# Designing a minibinder against precorrin-2 C(20)-methyltransferase

A tryptophan sits in a loop of the target, bacterial precorrin-2 C(20)-methyltransferase, beside a helix bearing both polar and nonpolar side chains. A 72-residue minibinder is modelled against this site. All structures and binding outcomes here come from computation, not measurement.

Target sequence: MATVYAVGVGPGDPELITRKAERILRRADVILAPVSNPSEASVALDTIREFINEERQTIIIHQFPMTSDKSRLIPAWQEAATIIAGHALTGREVAFITIGDPLFYSTFIYLLRLLREQWPQIPIEIIPGISSINAAAAQATITLAESEEKMAVIPATAGIGQIAAALAQFETVVLLKVRPRYADILELLCRTGRTDSVVFVERVGSPRQKVLTLFSDMEAHSPDYLSLMIIKQPAALKN

Starting binder: DDDDDDDDDDSDFSEDERQVLEFIMSILEDYRNNGYLSERMRQALADILQMLRDNNPRLYREVIRRLRRRMR

The binder's helices 2 and 3 face the target helix that carries Glu79 and Thr90. Each candidate is compared with the baseline, the best design so far. Edits are always in the binder.

## The central helix face and the neighbouring strand

Is Phe23→Asn expected to strengthen or weaken binding?

Result: It is expected to weaken it greatly, and the baseline stays. Phe23, in helix 2, rests against the target's Thr82, Ala85, Gly86, Leu89 and Trp119. With Asn, no reliable pose emerges. A small amide probably cannot cover this mostly nonpolar patch.

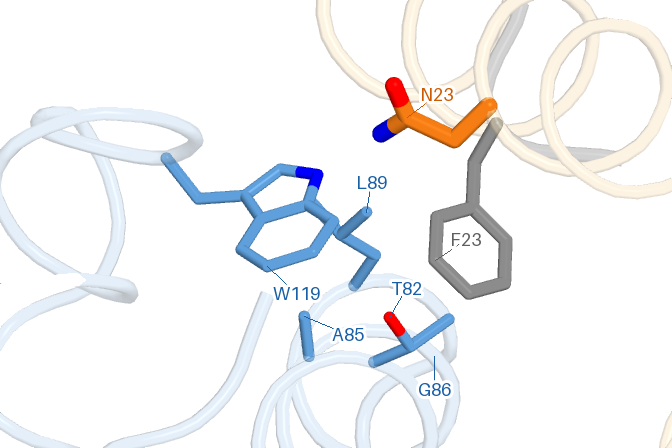
Phe23→Asn overlaid on the earlier pose near Thr82, Gly86, Leu89 and Trp119, with the old side chain gray, the new one orange and target residues blue. Dashes in these pictures mark polar contacts in a single prediction; some don't hold up in repeat predictions, and the text doesn't count them.

Should Arg40→Asn be avoided?

Result: No, predicted binding rises sharply, and this becomes the baseline. Arg40, in helix 3, lies against the target's His62 and forms a salt bridge with its Glu79. Asn instead hydrogen-bonds to the backbone of target Ile61. A short, neutral side chain seems to suit this strand better.

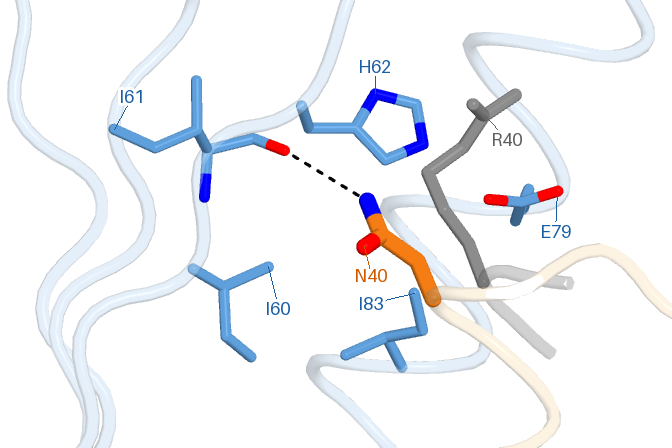
Arg40→Asn beside the target's Ile61, His62 and Glu79.

If Phe23→Leu, Ser38→Tyr, Met41→Ile and Ala44→His were the only differences from the baseline, would binding stay the same?

Result: No, it is predicted to fall steeply, so none is kept. Besides Phe23's contacts, the baseline has loop residue Ser38 hydrogen-bonding to target Glu79, Met41 against target Glu79, Thr82 and Ile83, and Ala44 against Ile83. The candidate has no dependable pose. Losing the ring or crowding the small positions could be responsible, but no edit can be singled out.

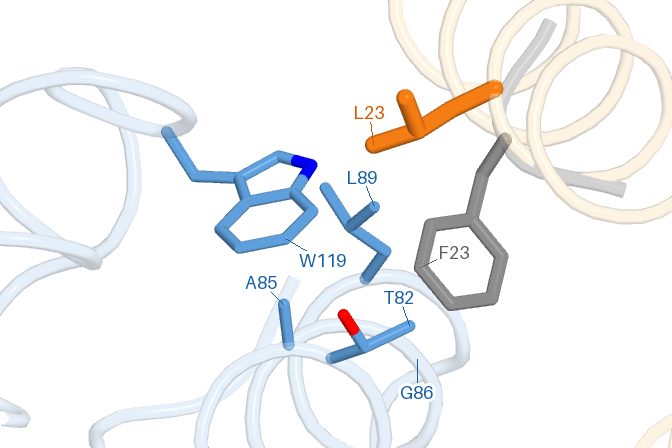
Phe23→Leu overlaid on the earlier pose near the target's Thr82, Gly86, Leu89 and Trp119.

Is Asp4→Glu expected to raise or lower affinity?

Result: Neither is expected, and Asp4 stays. In the binder's acidic N-terminal loop, neither residue makes lasting contact with the target. Binder Ile48 gains a contact with target Thr90, without evident benefit.

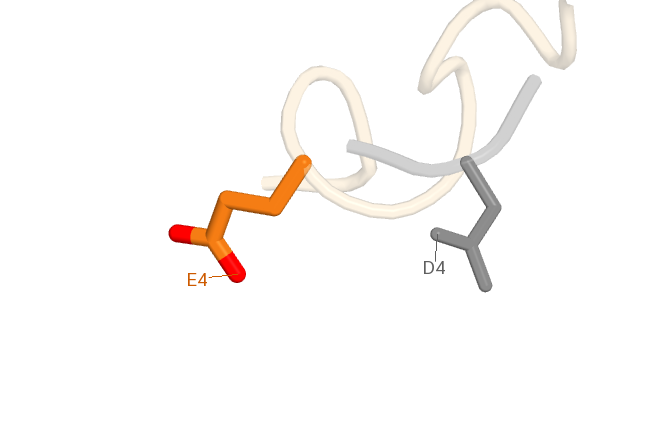
Asp4→Glu with the old binder overlaid on the new pose and no target residue close enough to draw.

Should Asn40→Lys be avoided?

Result: Yes, predicted binding drops sharply, and Asn40 stays. Both residues hydrogen-bond to the backbone of target Ile61, so the contacts do not explain the gap. Since Arg also fares much worse than Asn, length or positive charge may be the problem.

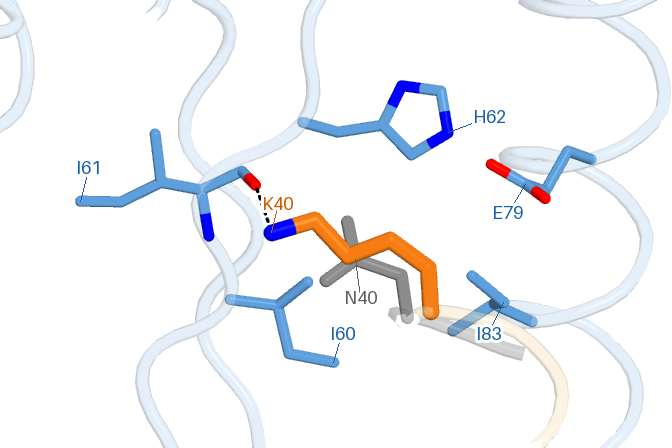
Asn40→Lys near the target's Ile61, His62 and Glu79.

With Phe23→Trp as the only difference, would binding be unchanged?

Result: No, it is predicted to increase, giving a new baseline. Trp keeps the contacts with target Thr82, Gly86, Leu89 and Trp119, loses Ala85, and adds a hydrogen bond to Thr82's backbone. Binder Gln19 also reaches Leu89. The indole plausibly helps by pairing a broad nonpolar face with an NH donor, while Gly86, having no side chain, leaves it room.

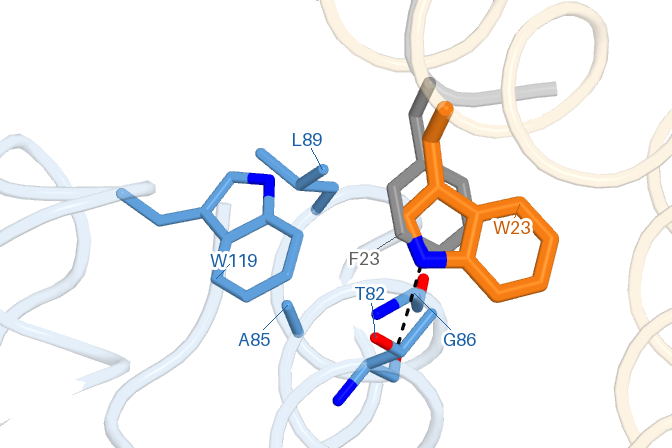
Phe23→Trp among the target's Thr82, Gly86, Leu89 and Trp119.

Is Trp23→Asn expected to enhance or reduce affinity?

Result: A large reduction is expected, and Trp23 stays. The binder shifts, and Asn leaves the target helix to touch Gln118 and Trp119, hydrogen-bonding to Gln118's backbone. Binder Gln19 and Val20 lose target Leu89, and Gln19 loses its bond to target Gln121. New contacts from binder Val20, Asn40 and Ala44 do not compensate, suggesting that the ring anchors the pose.

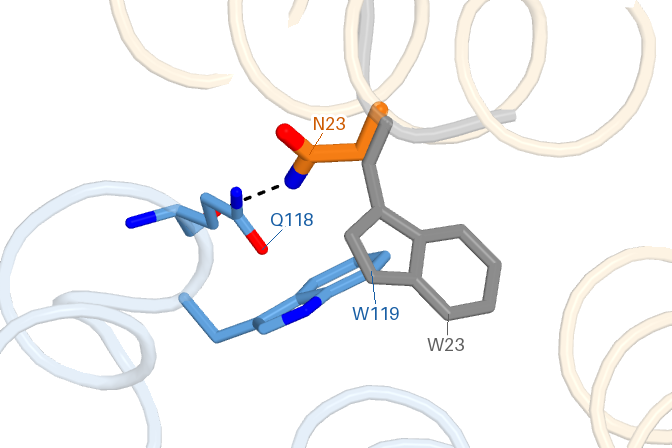
Trp23→Asn near the target's Gln118 and Trp119, with the old binder overlaid on the new pose.

## Around the target's Leu89 and Thr90

Should Met51→Gln be avoided?

Result: Not necessarily; it is predicted to be neutral, and the baseline keeps Met51. In helix 3, Met touches the target's Thr90 and Arg92. Gln keeps Arg92 and hydrogen-bonds to Thr90, apparently an even trade beside these polar residues.

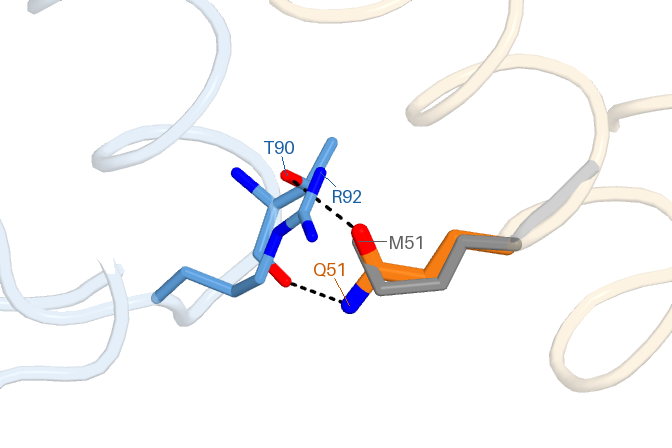
Met51→Gln beside the target's Thr90 and Arg92.

Would binding stay the same with Asp16→Glu, Asn40→Ala, Asp47→Asn and Ile48→Pro together?

Result: No, a large decrease is predicted, and all four are discarded. Position 16 still only grazes target Met1. Ala40 touches target Ile60 but lacks the bond to Ile61. Asn47 settles against target Thr90, where Asp47 only brushed Thr58, His87 and Arg92. Pro48 keeps Thr90 but loses Gly86 and His87. Binder Met41 and Met51 also lose contacts. Proline may distort helix 3, and the missing hydrogen bond may matter, but these effects cannot be separated.

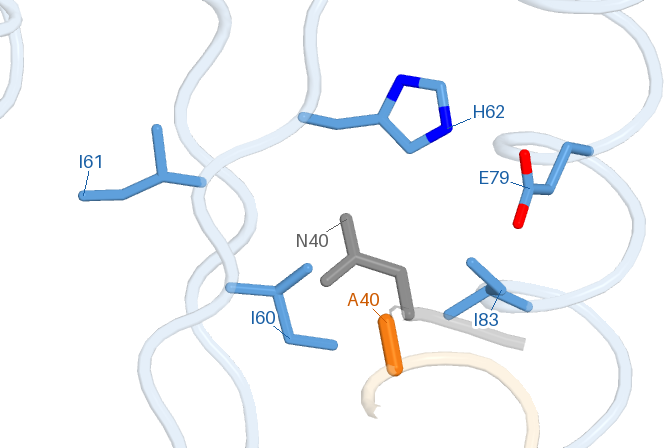
Asn40→Ala near the target's Ile60, Ile61 and His62.

Are Asp16→Val, Gln19→Leu, Val20→Ile and Ile48→Val together expected to strengthen or weaken binding?

Result: They are expected to strengthen it, and all four enter the baseline. In helix 2, Val16 rests on target Met1, which Asp only grazed. Leu19 keeps target Leu89 and trades a hydrogen bond with Gln121 for packing against it. Ile20 retains target Leu89 and Thr90.

In helix 3, Val48 keeps target Gly86 and Thr90 but gives up His87, which binder Asp47 now contacts. Binder Glu15 gains a hydrogen bond to Gln121. More nonpolar coverage may explain the gain, though no single edit can be credited.

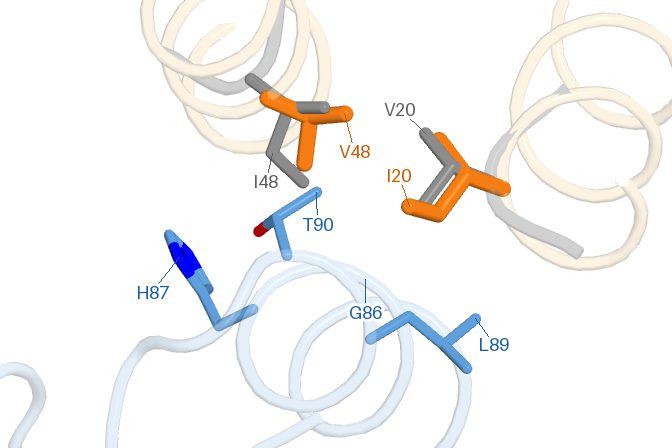
Ile48→Val and Val20→Ile near the target's Gly86, His87, Leu89 and Thr90.

Should Met51→Thr be avoided?

Result: Not necessarily; predicted binding is about the same, and Met51 stays. In this baseline Met touches target Arg92, whereas the shorter Thr touches Thr90. Binder Glu15 loses its bond to target Gln121. As with Gln, position 51 appears tolerant.

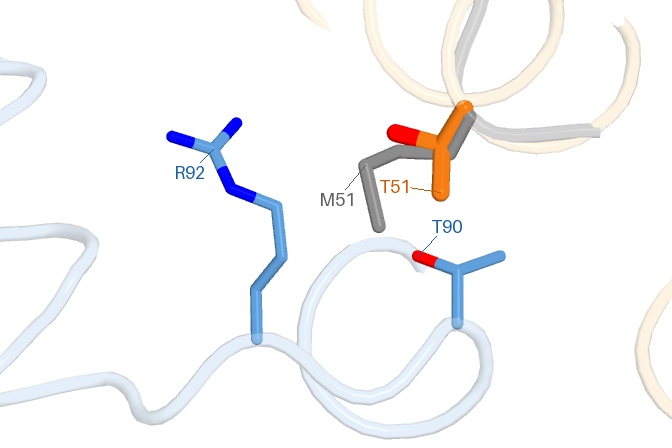
Met51→Thr beside the target's Thr90 and Arg92.

## Along the binder's helices

If Ile27→Val were the only difference, would binding stay the same?

Result: Yes, it is predicted to hold steady, and Ile27 stays. Ile, in helix 2, lies against target Thr82, which the shorter Val scarcely reaches. Binder Trp23 gains target Ala85. The Ile27 contact may be minor, or offset by that gain.

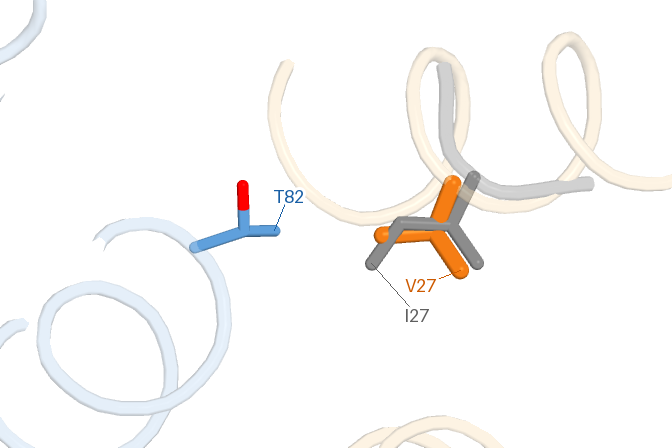
Ile27→Val beside the target's Thr82.

Is Met41→Leu expected to enhance or reduce affinity?

Result: It is expected to do neither, so Met41 stays. Leu, in helix 3, keeps the target's Glu79 and Thr82 but loses Ile83. A similarly sized nonpolar side chain seems sufficient.

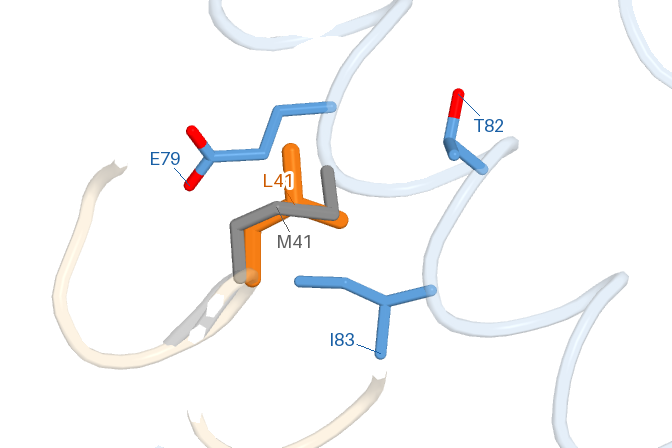
Met41→Leu near the target's Glu79, Thr82 and Ile83.

Should Leu67→Met be avoided?

Result: Not necessarily; it is computed to be neutral, and Leu67 stays. Neither side chain, in helix 4, steadily touches the target. Binder Glu15's bond to target Gln121 again disappears without evident cost, suggesting it is dispensable.

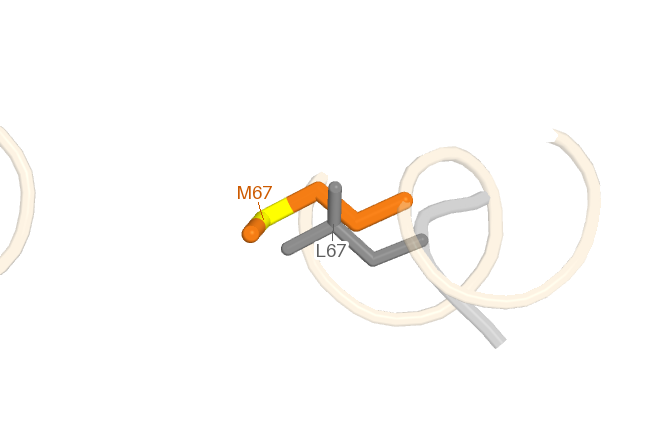
Leu67→Met, with no target residue close enough to draw.

With only Ile20→Phe, would binding be unchanged?

Result: No, it is predicted to fall sharply, and Ile20 stays. Phe touches the same target residues, Leu89 and Thr90. Binder Trp23 gains Ala85, but binder Glu15, Val16 and Met51 lose Gln121, Met1 and Arg92, respectively. The bulkier ring may push neighbouring parts of the interface apart.

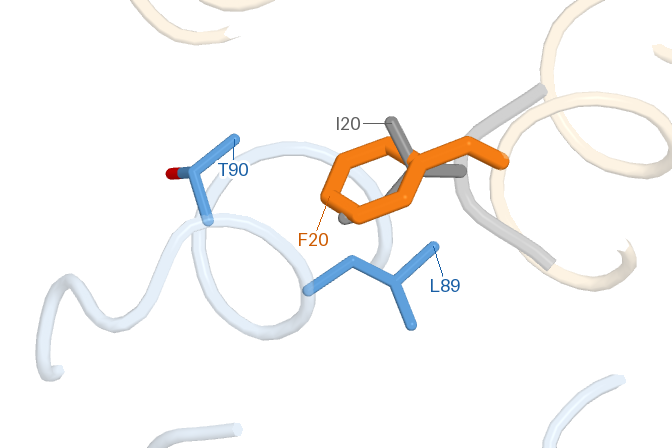
Ile20→Phe against the target's Leu89 and Thr90.

## What this target wants

The best design carries Asp16→Val, Gln19→Leu, Val20→Ile, Phe23→Trp, Arg40→Asn and Ile48→Val. Its interface is confidently modelled, and its predicted binding is far better than the starting binder's.

Final binder: DDDDDDDDDDSDFSEVERLILEWIMSILEDYRNNGYLSENMRQALADVLQMLRDNNPRLYREVIRRLRRRMR

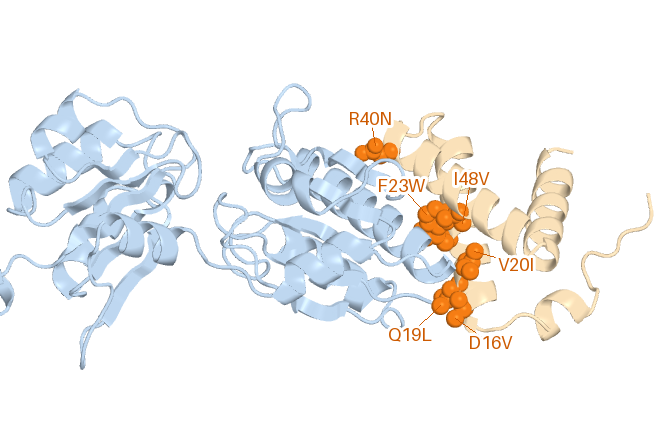
The final complex, with the target pale blue, the binder pale orange and side chains that differ from the start as orange spheres.

The predictions favor a large aromatic at binder position 23, preferably Trp, covering the target's Thr82, Gly86, Leu89 and Trp119. At 40, they favor short, neutral Asn bonding to the backbone of target Ile61. As a group, they favor aliphatic side chains at 16, 19, 20 and 48, facing the target's Met1, Gly86, Leu89, Thr90 and Gln121.

Binder position 27 accepts Ile or Val, 41 accepts Met or Leu, and 51 accepts Met, Gln or Thr. The predictions argue against Asn at 23, Arg or Lys at 40, and Phe at 20. Proline at 48 and bulky residues at 38 and 44 warrant caution, though each appears only alongside other edits.